Swapping residues on a nanobody against an ArsR/SmtB family transcription factor

A tryptophan on one of the target's strands was the most distinctive residue of this site, which also took in helical valines, an asparagine, and a loop carrying an aspartate. The target was an ArsR/SmtB family transcription factor from Micromonosporaceae, possibly one domain of it, and the binder was a 122-residue nanobody. All structures and binding outcomes here were estimated by computation, and none was measured.

Target sequence: MSRLTSPAEAGPNAAARWDATDDTDAVRIASMCKALGDPVRLRMLTTMATRGQVCVCDLVNASDLSGPTISYHLKVLREAGLVNCQRRGTWVYYWLMPTAVDQLAQCLAAVSARRAR

Starting nanobody: QVQLQESGGGLVQAGGSLRLSCAVSGSLSSILLMDWYRQAPGKQRELVASLKSGGNTRYADSVKGRFTITRDNAKNTVYLQMNSLKPEDTAVYYCHAFNVEQGDDVEFLDYWGQGTQVTVSS

Predicted starting complex, target first:
């Protein structure tokens, strides 16, 4: 009965790195995940997805959160690149950034597809 | 640019009423929300009433049914009607506005008045 032997090991530094996306991509994906790791922000994003554009006035009117809390959540989403905004006259409108959301979705899909056979 | 000036505070006996006014420089109809806060000695500032641009209101549990926030766009003024006052309502009351800074950039700002004293004697 032959003994199972380990594959030849690579040189001292070859196994030191993880199989992962580029460090820049990991930082960006992690930032978006952190921004979505809050139920209020997830609801804000899904509301923007459903309605296309959302007036900040409507977010304020529909919520028991203070104005500063709403603006904080919107800032977190915008700094993560998940939403953008524009003033149109009196009011400010927010919408989700589909390219950012698609990048996050593609990352999760790739993780699922890389599952060992 | 928004400036807020409170008035209408004073000394009142328990069970009495007061109406606070907050005069707003700038357009009241463009402000996202207007609030009243209060701060009693040795306590943190707390939300009392909120009036959103869409018309919805919110009140602290301790004042529900006794206090009413309203606005008069013609007078550019927000009011807090305070009924059935209790000694526990004694505090400095602050008007607060939350809006977007004028200009091309989107930045949200808080505006505060100087406060008006309400004292409810037993």

Residues are numbered sequentially along each chain, without an antibody numbering scheme. At the start, the binder's CDR1 loop lay against the target's Trp91, Val56 and Val60. CDR2 met the target from Val60 to Asp64, and CDR3 reached from its Pro68 and Ser71 to Arg87 and Val92. Each candidate was made from the current lead and compared with it.

Candidate 1. With K52R, N56W and F98Y together, predicted binding came out weaker than for the starting design. The binder's Lys52 and Asn56 in CDR2 had both touched the target's Asn61, while its Phe98 in CDR3 had rested on the target's Gly67, Pro68 and Ser71. The candidate could not be placed reliably, and no single swap could be blamed.

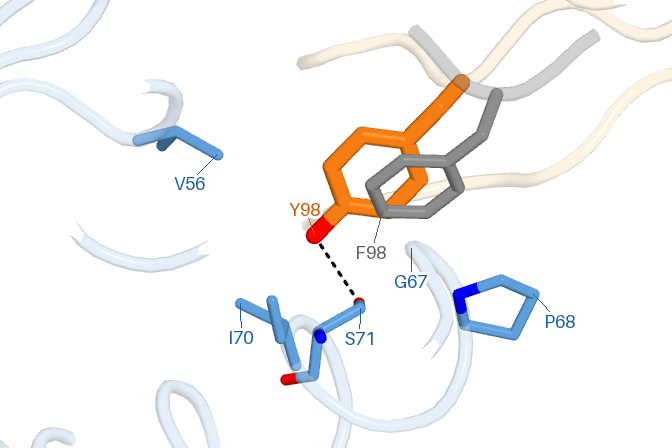
F98Y near the target's Gly67, Pro68 and Ser71, with the old side chain gray, the new one orange and target residues blue. Each close-up shows one of several predicted models, with close polar atoms joined by dashes; the text counts only contacts that most of the models share.

Candidate 2. K52F, compared with the current lead, produced looser predicted binding. Lys52 had lain against the target's Val60 and Asn61 and hydrogen-bonded to its Ser63 backbone. The new binding mode was uncertain, but a phenyl ring cannot donate that bond, which may explain the loss.

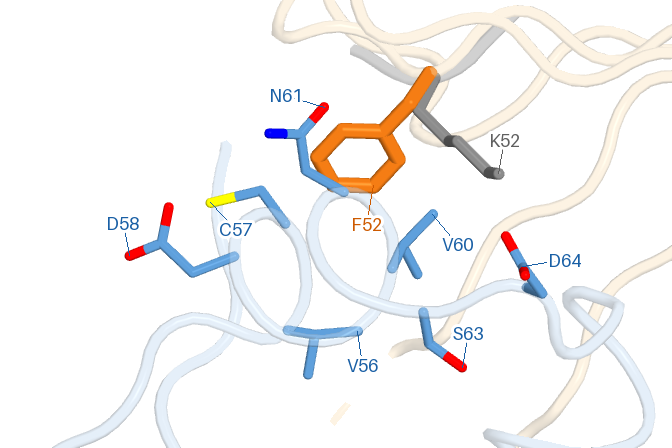
K52F laid onto the earlier design's pose, near the target's Val60, Asn61 and Ser63.

Candidate 3. For N56R, the prediction was essentially no change in binding. Arginine kept the asparagine's packing and hydrogen bonds with the target's Asn61, though the binder's neighboring Gly55 lost its backbone bond to that residue. The added charge found no new partner, and the swap was not kept.

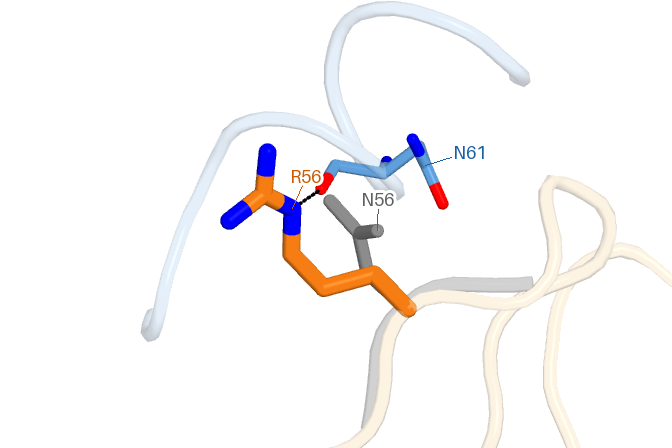
N56R beside the target's Asn61.

Candidate 4. With F98N, modelled binding came out weaker than for the current lead. The phenylalanine had covered the target's helical Gly67, Pro68 and Ser71, and its replacement left no trustworthy pose. Glycine and proline offer a surface that suits a flat ring, and a small polar amide probably covered it poorly.

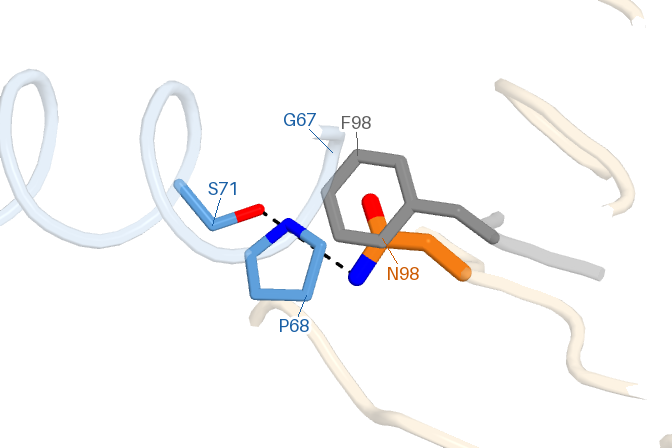
F98N near the target's Gly67, Pro68 and Ser71.

Candidate 5. L32M, S53I and F108M together produced looser predicted binding. Leu32 in CDR1 had touched the target's Val56, Cys57 and Trp91; Ser53 in CDR2, its Trp91; and Phe108 in CDR3, its Val56 and Ser71. All the replacements were hydrophobic, yet no dependable pose emerged, and their separate effects stayed unknown.

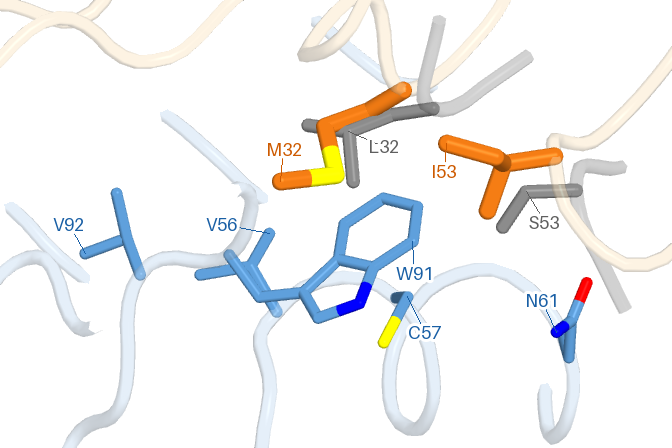
L32M and S53I near the target's Val56, Cys57 and Trp91.

Candidate 6. L33P was predicted to reduce binding. Leu33 in CDR1 had made a nonpolar contact with the target's Val60, and the new contacts could not be established. Proline has less reach and constrains the backbone, so it may have given up that contact or bent the loop.

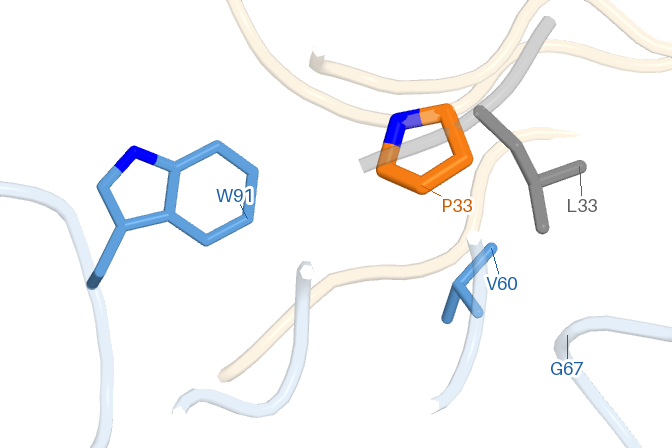
L33P near the target's Val60, Gly67 and Trp91.

Candidate 7. With K52F, Q102R and G103Y, computed binding came out weaker than for the current lead. In CDR3, Gln102 had only grazed the target's Arg87, while the Gly103 backbone had hydrogen-bonded to it. The pose was again unresolved. K52F had already fared worse alone, so this said little about the other swaps.

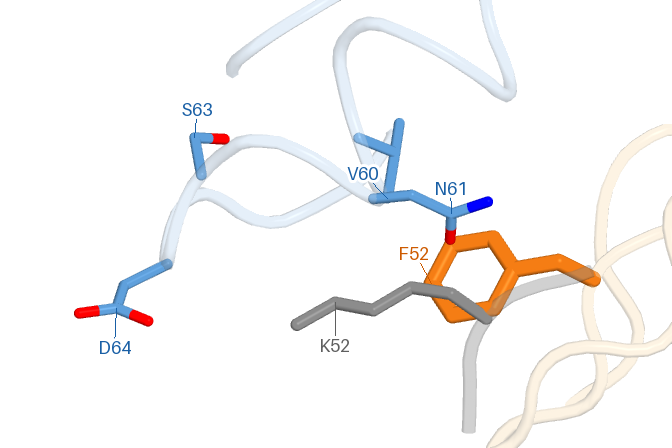
K52F near the target's Val60, Asn61, Ser63 and Asp64.

Candidate 8. F108A, set against the current lead, produced looser modelled binding. Phe108 had spanned the target's Val56 and Ser71. The alanine version had no convincing placement, but a methyl group would presumably leave much of the ring's space empty.

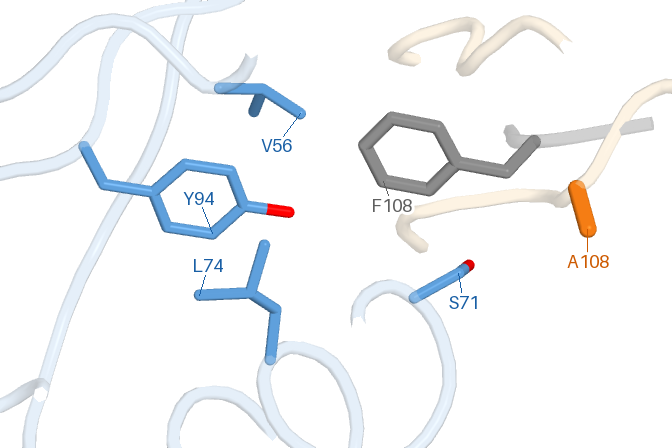
F108A near the target's Val56, Ser71, Leu74 and Tyr94.

Candidate 9. The prediction for L32I was reduced binding. Leu32 had nestled against the target's Val56, Cys57 and Trp91, whereas the isoleucine version did not settle into a clear pose. The two side chains have the same composition, so branching close to the backbone may have suited this spot poorly.

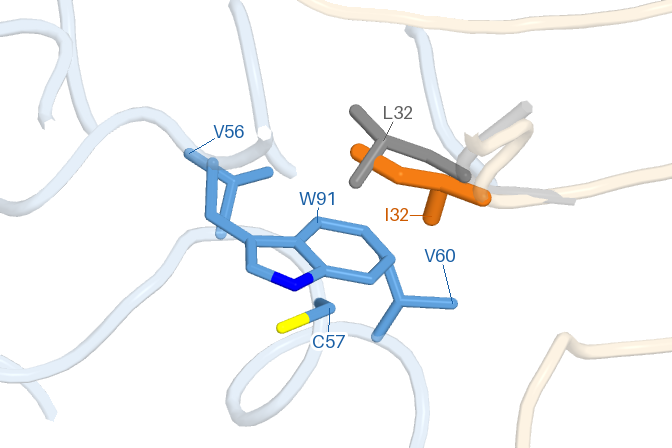
L32I near the target's Val56, Cys57 and Trp91.

Candidate 10. With K52R alone, predicted binding came out stronger, and this became the current lead. Arginine kept the packing on the target's Val60 and Asn61, and extended lysine's hydrogen bonding from the Ser63 backbone to the backbones of Val60 and Leu65. The binder's Arg58 also gained a bond to the target's Ser63 backbone. A guanidinium group donates in several directions, which probably suited the carbonyls at this helix end. In hindsight, candidate 1 likely suffered from N56W, F98Y or the combination.

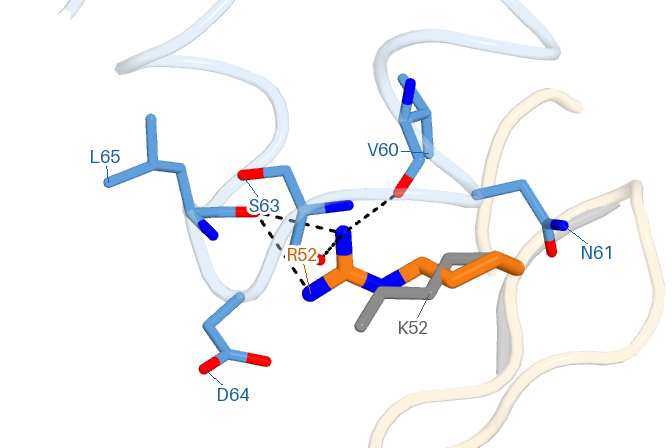
K52R among the target's Val60, Ser63 and Leu65.

Candidate 11. S30D, L33G and S53G together produced much looser predicted binding. Ser30 in CDR1 had brushed the target's Thr90 and Trp91, Leu33 had met its Val60, and Ser53 its Trp91. No credible pose remained. Lost packing, floppier loops or the new charge could each have contributed.

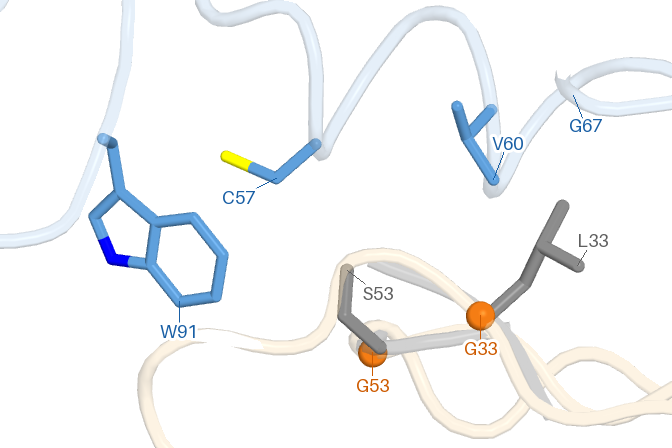
S53G and L33G laid onto the earlier design's pose, near the target's Val60 and Trp91.

Candidate 12. F108Y was predicted to do little or nothing to binding. Tyrosine preserved the contacts with the target's Val56 and Ser71 and added a hydrogen bond to its Tyr94. Taken with F108A, this suggested that the ring mattered more than the hydroxyl, whose bond may merely have replaced one to water. The current lead kept Phe108.

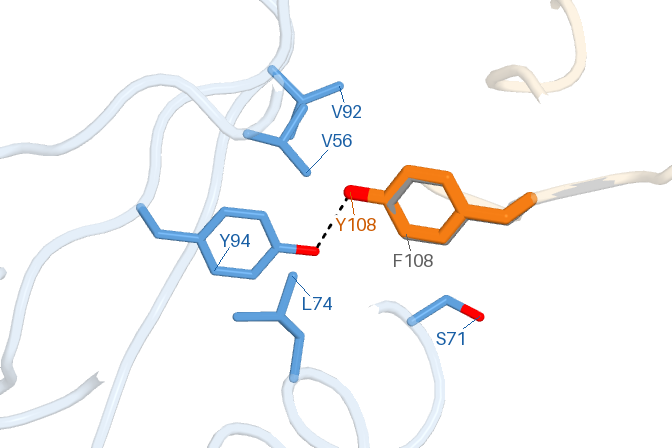
F108Y near the target's Val56, Ser71 and Tyr94.

Candidate 13. With L33I, computed binding came out stronger, and the swap joined K52R in the current lead. Both leucine and isoleucine leaned on the target's Val60, so the contacts did not explain the gain. A snugger fit or a steadier loop was possible.

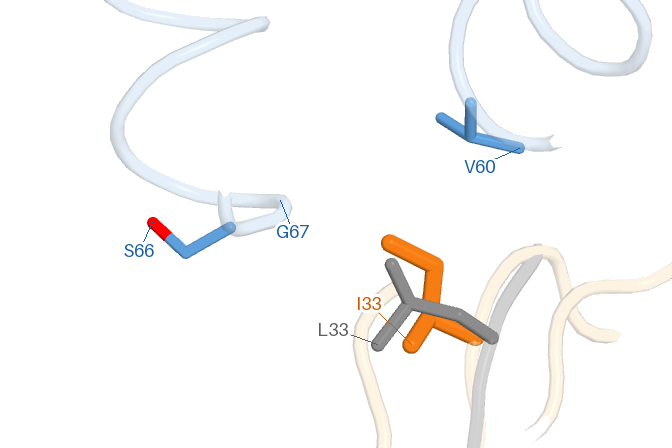
L33I near the target's Val60, Ser66 and Gly67.

Candidate 14. L32Y, N56R and V106W together produced tighter predicted binding, and all were carried forward. Tyr32 kept leucine's contacts with the target's Val56, Cys57 and Trp91, dropped one that had formed with Val60, and hydrogen-bonded to the Val92 backbone. Arg56 lost its bond to the target's Asn61 backbone but stayed against that residue, touched Ser63 and formed a salt bridge with Asp64, which the binder's Arg58 gave up. In CDR3, Trp106 added the target's Arg87 to valine's contacts with Cys85 and Val92, while the binder's Val100 left Val92. The larger rings plausibly covered the strands better, but no swap could be credited individually, and N56R alone had been neutral in an earlier lead.

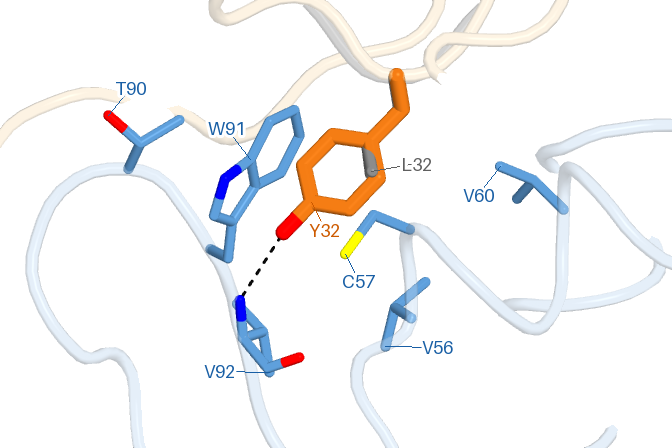
L32Y near the target's Val56, Cys57, Trp91 and Val92.

Candidate 15. G54P was predicted to reduce binding sharply. Proline touched the target's Asn61, but the backbone hydrogen bonds to that residue from binder positions 54 and 55 vanished. The binder's Arg52 also stopped packing on it, and Ser30 left the target's Thr90. Proline lacks a backbone NH and cannot adopt many of glycine's angles, so it probably distorted the CDR2 turn.

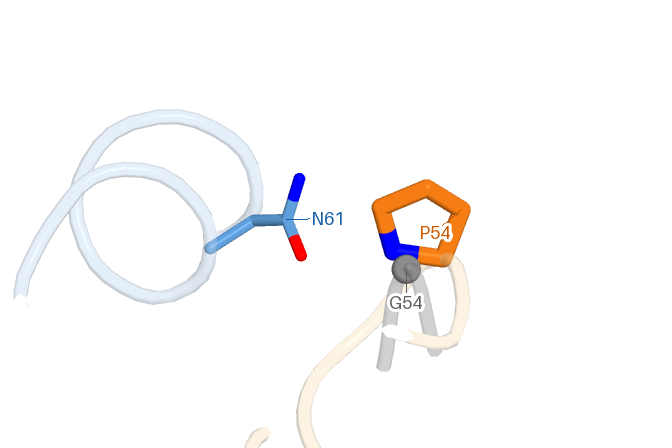
G54P beside the target's Asn61.

Candidate 16. With Q102D, modelled binding came out about equal to that of the current lead, and the swap was not kept. Aspartate, like glutamine, scarcely reached the target's Arg87. An opposite charge nearby apparently offered little without a close pairing.

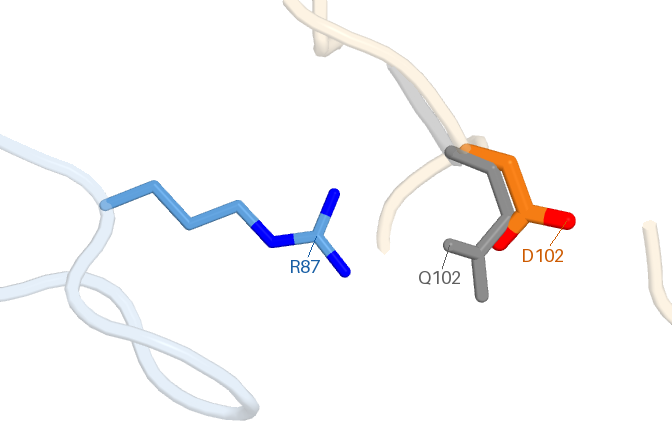
Q102D near the target's Arg87.

Candidate 17. I31K, compared with the current lead, produced much looser predicted binding. Ile31 in CDR1 had only skimmed the target's Trp91, and the lysine version had no reliable pose. So light a contact did not account for the drop; the isoleucine may have been supporting its own loop.

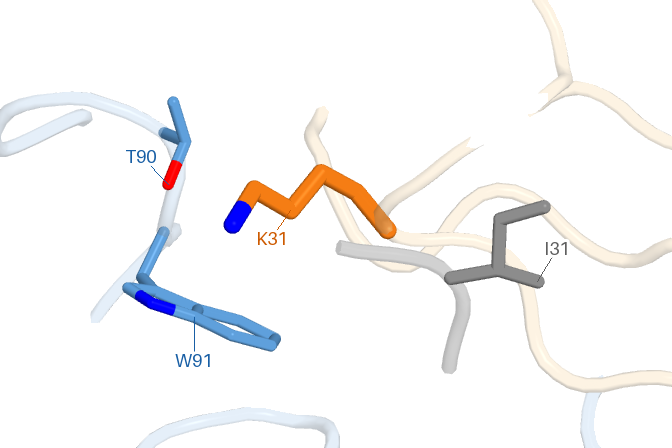
I31K near the target's Thr90 and Trp91.

Candidate 18. For S53L, the prediction was greatly reduced binding. Ser53 had by then been in only light contact with the target's Cys57, Val60 and Trp91, whereas leucine pressed on Trp91 alone. The contacts gave no clear cause, though a larger side chain may have crowded this junction of CDR1, CDR2 and the target.

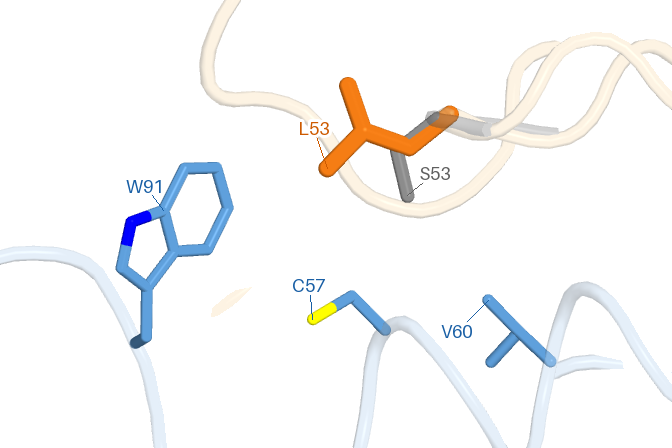
S53L near the target's Cys57, Val60 and Trp91.

The best design overall was candidate 14, carrying L32Y, L33I, K52R, N56R and V106W. Its predicted binding was far better than the starting design's, with moderate confidence in the modelled interface.

Final nanobody: QVQLQESGGGLVQAGGSLRLSCAVSGSLSSIYIMDWYRQAPGKQRELVASLRSGGRTRYADSVKGRFTITRDNAKNTVYLQMNSLKPEDTAVYYCHAFNVEQGDDWEFLDYWGQGTQVTVSS

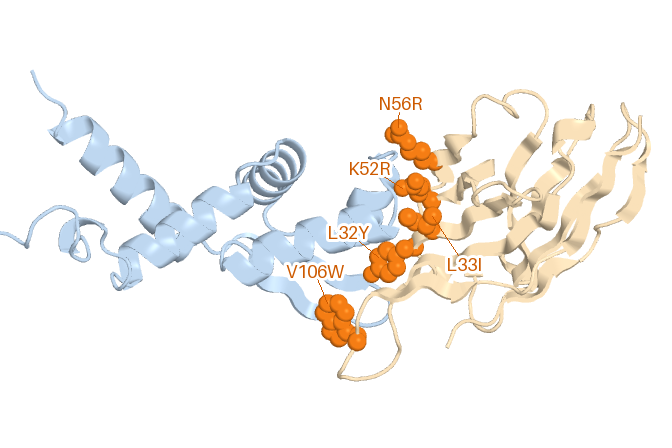
The whole final complex, with the target pale blue, the binder pale orange and side chains that differ from the start as orange spheres.

Around the target's Val60 to Leu65, the predictions favored polar recognition from CDR2. Arginine at binder position 52 bonded to the target's backbone, and the Gly54 and Gly55 turn held its Asn61. Arg56 and Arg58 met the target's Asp64, though the benefit of Arg56 was never shown alone.

Elsewhere, they favored well-fitted nonpolar and aromatic side chains: isoleucine at binder position 33 on the target's Val60, phenylalanine at 98 over its Gly67 and Pro68, and phenylalanine or tyrosine at 108 against its Val56 and Ser71. The binder's Tyr32 beside the target's Trp91, and Trp106 across its Cys85, Arg87 and Val92, were supported only as part of a joint change.

The predictions also favored keeping the binder's Ile31 and Ser53, however light their contacts looked. They argued against proline at 33 or 54, phenylalanine at 52, isoleucine at 32, lysine at 31, leucine at 53, and small replacements for the rings at 98 and 108.